# A helical minibinder on the F42 surface of an RGS domain

The starting design was a 63-residue helical minibinder that lay with its first and third helices against an RGS domain-containing protein from Spongospora subterranea.

Target: MYKLGKGGQASATNDTKQHELERFLRTEKGFAAFKAHLMKEFSVENLLFWSDVQKFKASCTGDSQMTSSTLQIANDIYHKYLAEEAPLEVNLPSELIKQFRQEIFVLSLDGSTINSNTFDKAAFQILELMKVDSLKRFLLTNPPSWSEFQEENSDRPISIR

Starting binder: MLRMLRRRFWRRVRSREDRERYGPIYDIILELEDSGDPEAYELALELWELAGRIYYRRVLREQ

Every structure and outcome here was computed rather than measured, with binding changes reflecting how a prediction model judged each interface.

The binder's R8, F9, W48 and Y56 gathered around the target's loop residue F42. From helix 1, M4 and L5 lay against target E41, while R8 formed salt bridges with target E41 and D133, and R12 with E45. From helix 3, R53 rested on target M39, E49 on K40, and L60 on L48 and L88. Each mutant was built from the best design so far, called the parent, and compared with it.

## The M39 edge and the E45 side

Once R53V was made, the binder was predicted to grip the target far more tightly. The binder's arginine had lain against target M39, whereas valine only grazed M39 and K40, and binder M4 lost contact with target E41. Added contact cannot explain the gain, but shedding a long, positive side chain near K40 may have helped. This mutant became the parent.

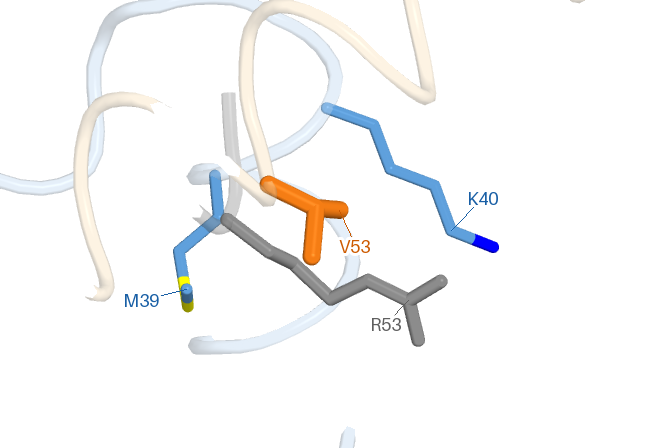
R53V beside target M39 and K40, with the old side chain gray, the new one orange and target residues blue. Only one of the repeated predictions is pictured each time, with dashes for its possible hydrogen bonds; the text follows the consensus of the predictions, so the two can differ.

With R12K, the modelled grip tightened greatly. In helix 1, arginine had paired with target E45 and hydrogen-bonded to the backbone of E89. Lysine kept the salt bridge but turned to F42, packing against it and bonding to its backbone, while binder Y56 gained a bond to the backbone of target V44. The smaller charged tip probably fitted this loop better. K12 was carried forward.

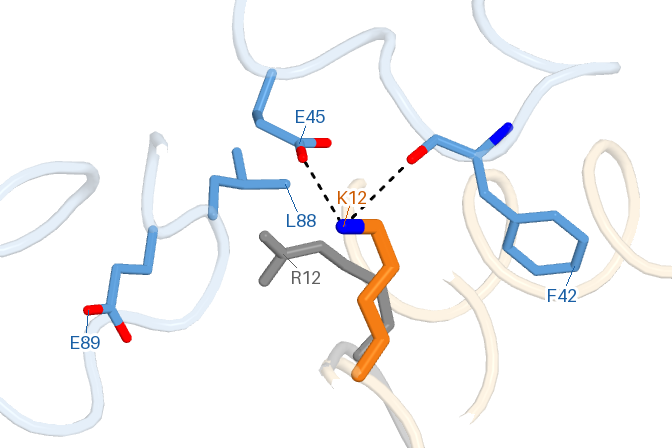
R12K with target F42, E45, L88 and E89.

## Around F42 and away from the interface

As a result of A51E, much predicted affinity was lost. The alanine, in binder helix 3, had packed against target F42, and glutamate found no lasting partner. A carboxylate is costly to strip of water, which plausibly made it a poor neighbour for an aromatic ring. Alanine stayed.

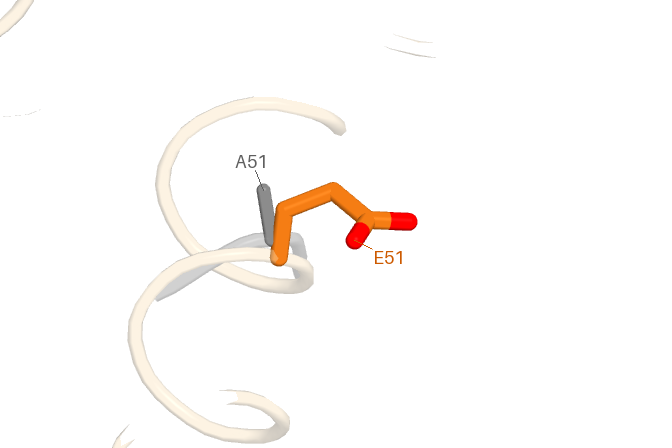
A51E, with the old binder laid onto the new pose and no target residue close enough to draw.

R19L left computed binding about where it was. The position lay in binder helix 2, and neither arginine nor leucine made steady contact with the target, so the change of charge apparently mattered little. The parent was kept.

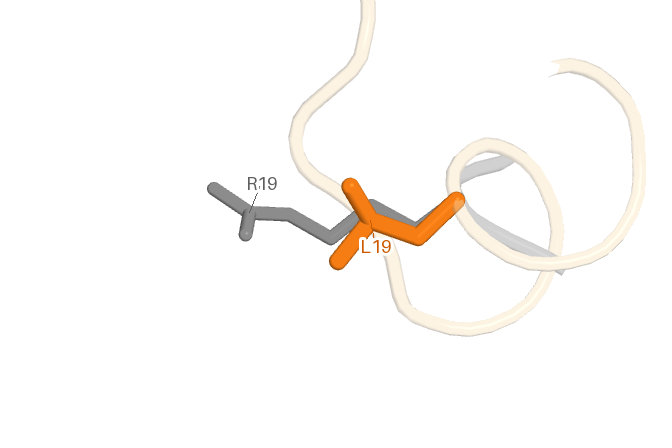
R19L, with no target residue near enough to draw.

Once R8Y, R14L and A51E were made together, the binder was expected to grip far more loosely. The model could no longer place it with confidence. Binder R8 had bonded to target E41, S43 and D133 and lain against F42, while R14, in a loop, had no steady partner. A51E had already done harm alone, so the other substitutions could not be judged from this discarded mutant.

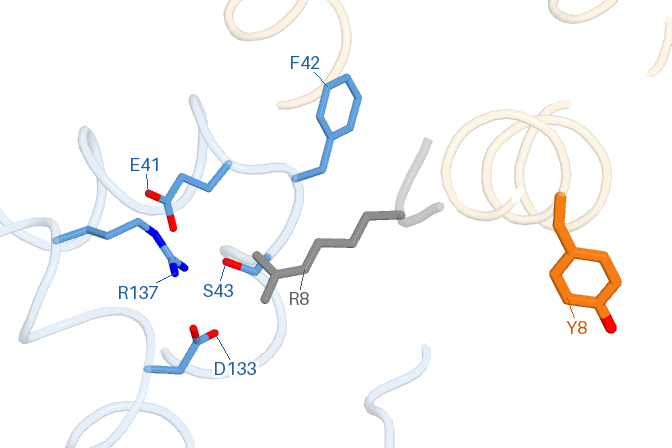
R8Y near target E41, F42, S43, D133 and R137, with the mutant laid onto the parent's pose.

## The rim of the interface and the E41 patch

The predicted grip of the M4R, V53E and Q63R mutant loosened sharply. Binder R4 still lay against target R137, as methionine had, but now brought like charges together. E53 only brushed target M39, and the terminal R63 gave up glutamine's contact with P87. The binder also lost A51's contact with F42 and Y56's bond to V44. Repulsion was a plausible contributor, though no substitution was isolated, and none was kept.

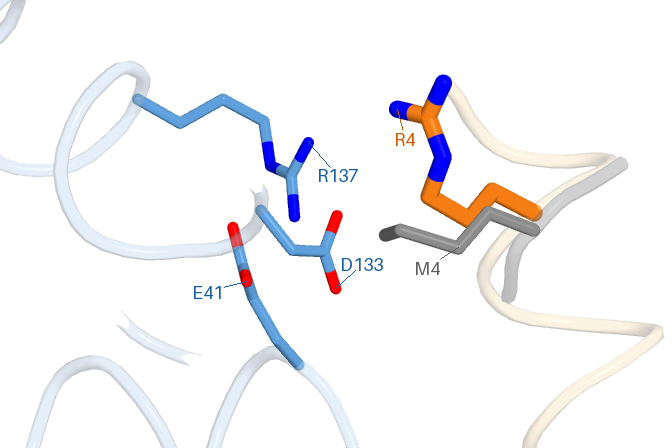
M4R with target E41, D133 and R137.

As a result of E49R, Y55L and R57I, predicted affinity fell steeply. No reliable pose emerged. In the parent's helix 3, E49 had rested on target K40 and Y55 on F42, while R57 had no steady partner. Arginine beside K40 or the loss of an aromatic ring beside F42 might have been responsible. All were dropped.

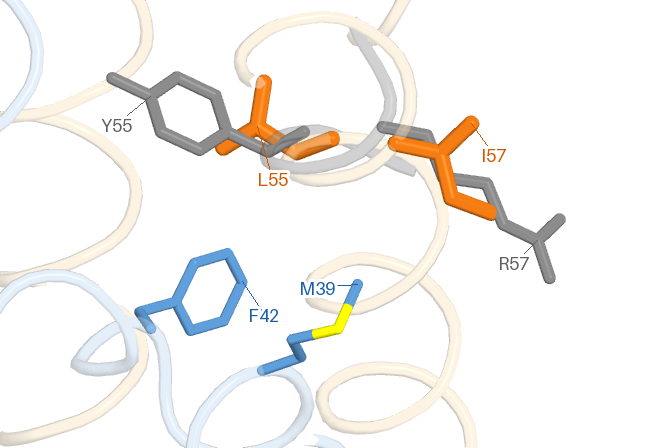
Y55L and R57I with target M39 and F42.

M1L did not appreciably move modelled binding. The binder's first residue had packed against target R137, and leucine only skimmed R137 and E41. Chain ends are often mobile, so this contact probably contributed little. Methionine stayed.

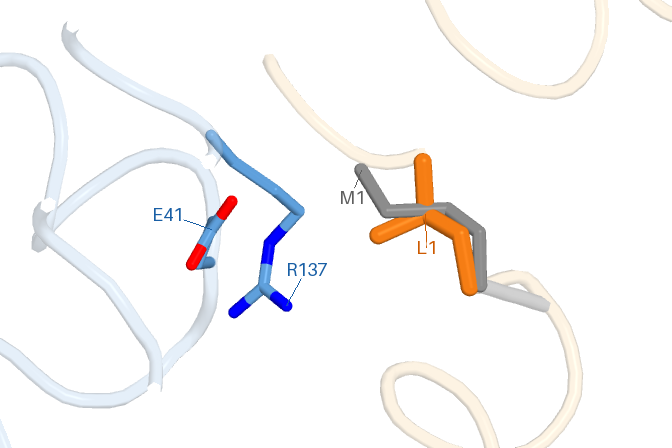
M1L with target E41 and R137.

Once R8Y was made alone, the binder was predicted to grip far more loosely. It again lacked a dependable pose. Arginine had formed salt bridges with target E41 and D133, hydrogen-bonded to S43 and the E41 backbone, and packed on F42. Neutral tyrosine cannot form salt bridges, and that network evidently outweighed any repulsion between R8 and nearby target R137. R8 was retained.

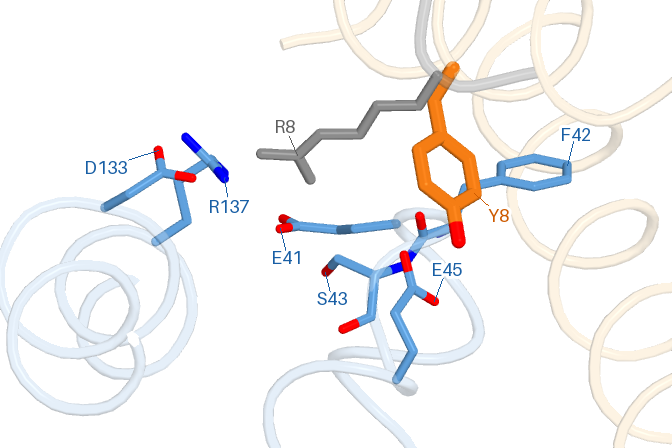
R8Y, laid onto the parent's pose, with target E41, F42, S43, E45, D133 and R137.

## Helix 3 along M39, K40 and F42

With E49D, the computed grip loosened greatly. Aspartate still touched target K40, as glutamate had. Binder M4 regained target E41, but A51 lost F42 and L60 lost L48. The local contact did not explain the loss, although the distant changes suggested that helix 3 had shifted. The substitution was dropped.

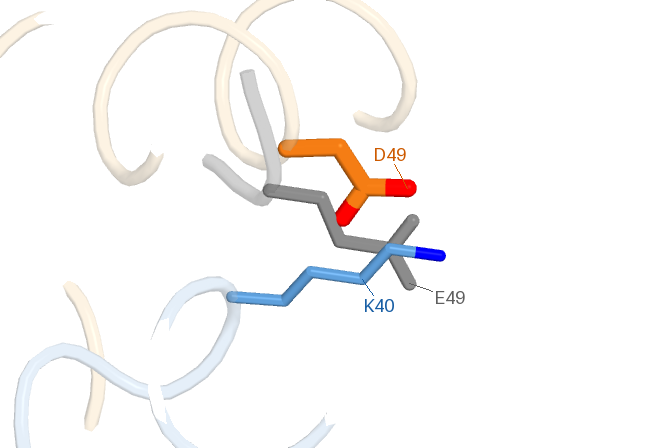
E49D beside target K40.

As a result of A51H, a great deal of predicted affinity was lost. Binder H51 packed against target F42 just as alanine had, so the contacts offered no clear reason. Taken with A51E, the result suggested that this spot disliked polar side chains. The parent stood.

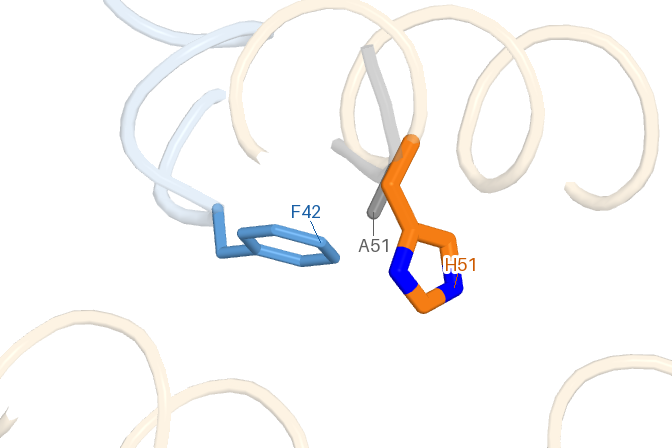
A51H beside target F42.

R57M impaired modelled binding. Neither side chain at this helix 3 position held a steady target contact, yet binder A51 lost its packing on target F42. Any effect was presumably indirect, and arginine was kept.

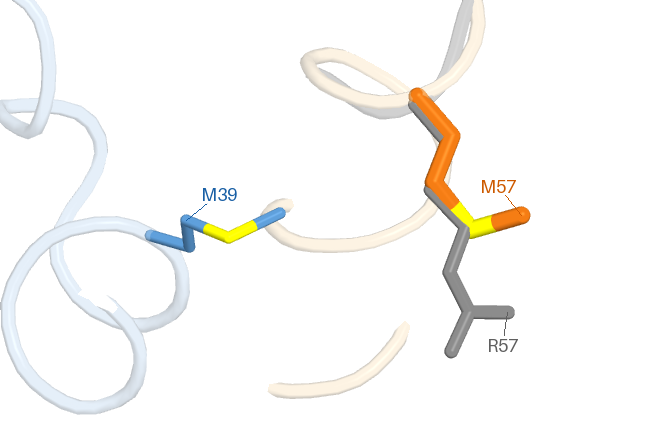
R57M with target M39.

## Helix 1 along E41 to E45

Once K12E was made, the binder was expected to grip far more loosely. The model found no convincing placement. Binder K12 had bonded to the backbone of target F42, packed on that residue and paired with E45. Both arginine and lysine had supplied that salt bridge, whereas glutamate would likely repel E45. Lysine stayed.

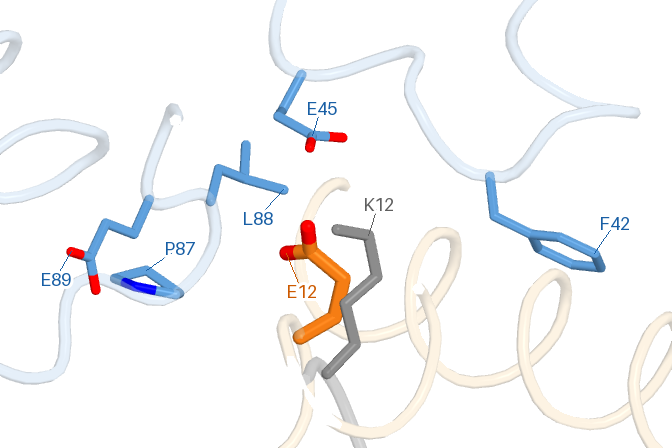
K12E with target F42, E45, P87, L88 and E89.

With L5A, the predicted grip loosened drastically. Binder L5 had lain against target E41, and without it the pose became uncertain. Glutamate has a nonpolar stem that leucine can cover, and alanine was probably too short to do so. L5 was retained.

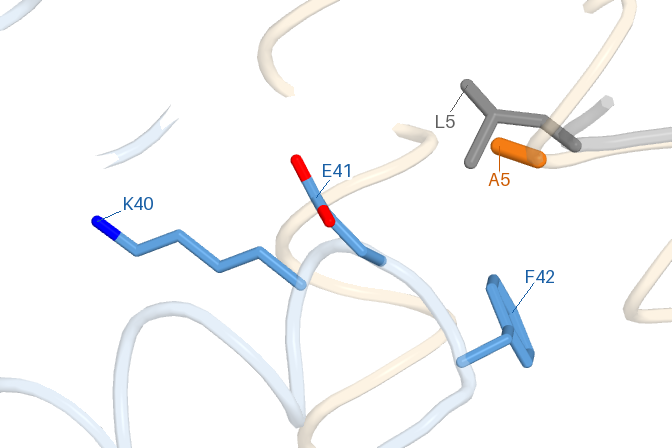
L5A with target K40, E41 and F42.

## The walls around F42 and the ends of the chain

As a result of W48Y, E49G and A51I, predicted affinity was gained. Binder Y48 and I51 packed against target F42, as their predecessors had, while G49 only grazed K40. The gain came despite the loss of Y55's contact with F42 and of the bonds from K12 and Y56 to the backbones of target F42 and V44. Isoleucine, nonpolar unlike glutamate or histidine, may have suited the ring, but no single substitution could be credited. This mutant became the parent.

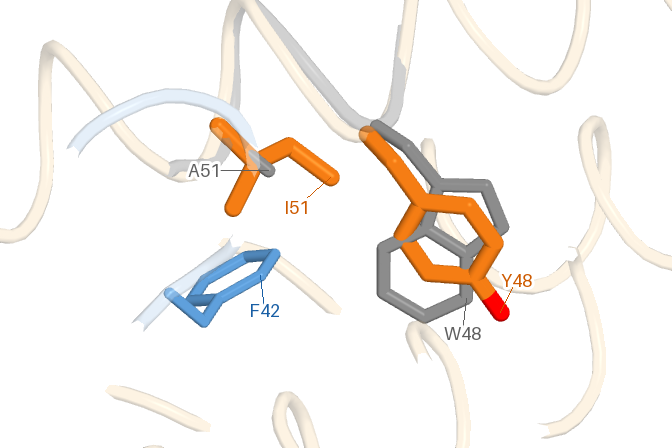
W48Y and A51I beside target F42.

M1Q made no real difference to computed binding. Methionine's packing on target R137 dwindled to a light touch with glutamine. As with leucine, the binder's first position seemed tolerant, and the parent was kept.

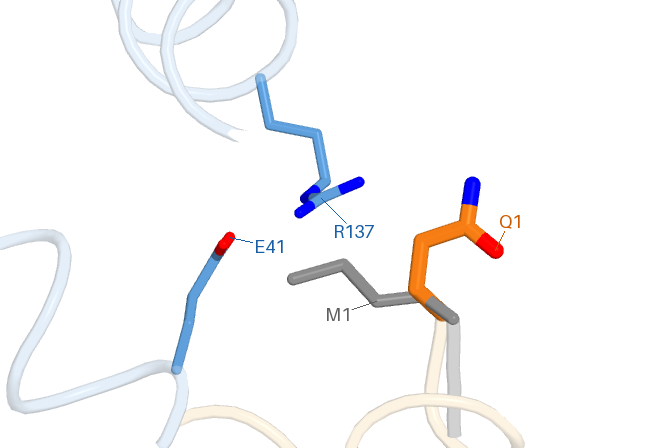
M1Q with target E41 and R137.

Once Y56V was made, the binder was predicted to grip far more loosely. Binder Y56 had packed against target M39, F42, V44 and L88 and hydrogen-bonded to E45 and the backbones of F42 and S43. Valine reached only M39 and V44. Contacts shifted elsewhere too, with binder R14 gaining a salt bridge to target E89 and L60 losing L48. The gains apparently could not replace a ring and hydroxyl that served both nonpolar and polar partners. Y56 stayed.

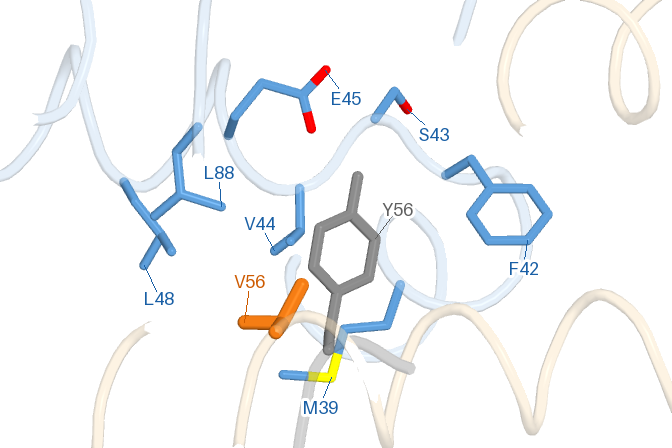
Y56V with target M39, F42, S43, V44, E45, L48 and L88.

The modelled grip of the R8E, F9L and Y56E mutant loosened severely. It had no trustworthy pose. Binder R8, F9 and Y56 had all packed against target F42, and the new glutamates would be expected to sit near target D133 and E45. Charge repulsion and lost aromatic packing were both plausible, but could not be separated. None of the substitutions was kept.

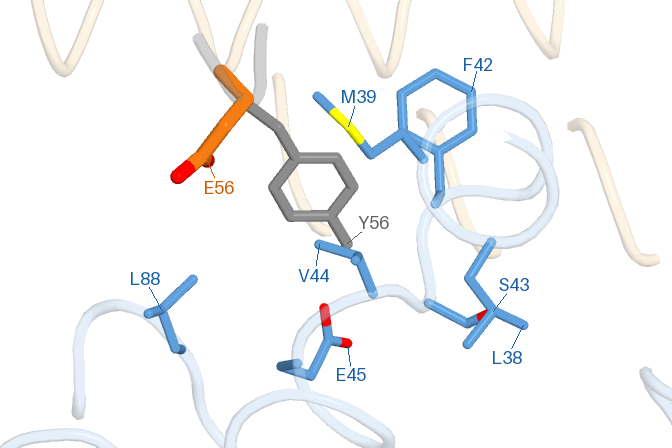
Y56E, laid onto the parent's pose, with target L38, M39, F42, S43, V44, E45 and L88.

As a result of G52A, predicted affinity was lost. In binder helix 3, glycine had only grazed target M39 and F42, whereas alanine packed on K40 and F42. Binder M1 also gained contact with target E41, and V59 with P87. More contact was thus not better, perhaps because even a methyl group hindered the helix's close approach. Glycine stayed.

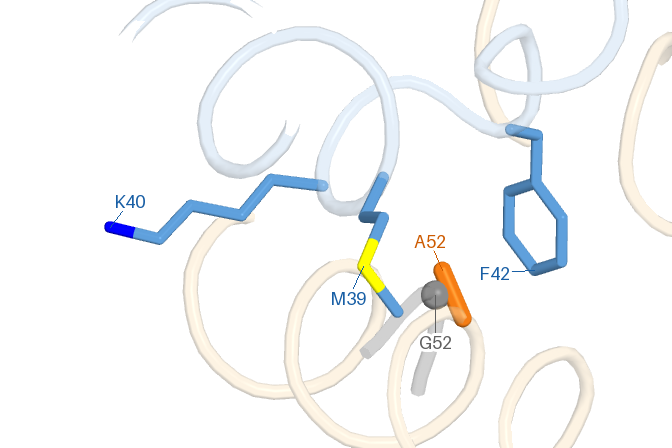
G52A with target M39, K40 and F42.

## What this surface asks of a binder

The best design carried R12K, W48Y, E49G, A51I and R53V. It had a confidently modelled interface and was predicted to bind far better than the starting design.

Final binder: MLRMLRRRFWRKVRSREDRERYGPIYDIILELEDSGDPEAYELALELYGLIGVIYYRRVLREQ

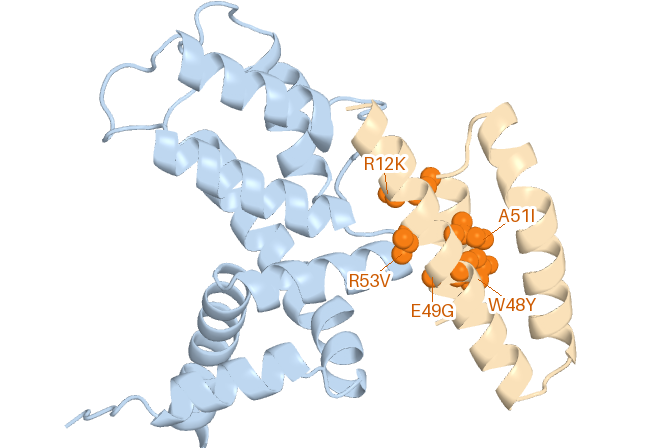
The final complex, with the target pale blue, the binder pale orange and side chains that differ from the start as orange spheres.

The predictions favored enclosing target F42 with aromatic and aliphatic side chains, here binder F9, Y48, I51 and Y56. Tyrosine at 56 was especially valuable, joining nonpolar packing to hydrogen bonds along target F42 to E45. In helix 1, they favored arginine at 8 for the target's E41 and D133, lysine at 12 for E45, and leucine at 5 against E41. Where helix 3 passed target M39 and K40, they preferred glycine at 52 and valine at 53. Glycine at 49, like Y48 and I51, was supported only in combination.

The predictions argued against reversing the charge at binder position 12, putting tyrosine at 8, shortening L5 or Y56, enlarging G52, and placing polar residues at 51 or aspartate at 49. Positions 1 and 19 tolerated the substitutions tried, but R57M showed that lacking a target contact did not make a position free to change.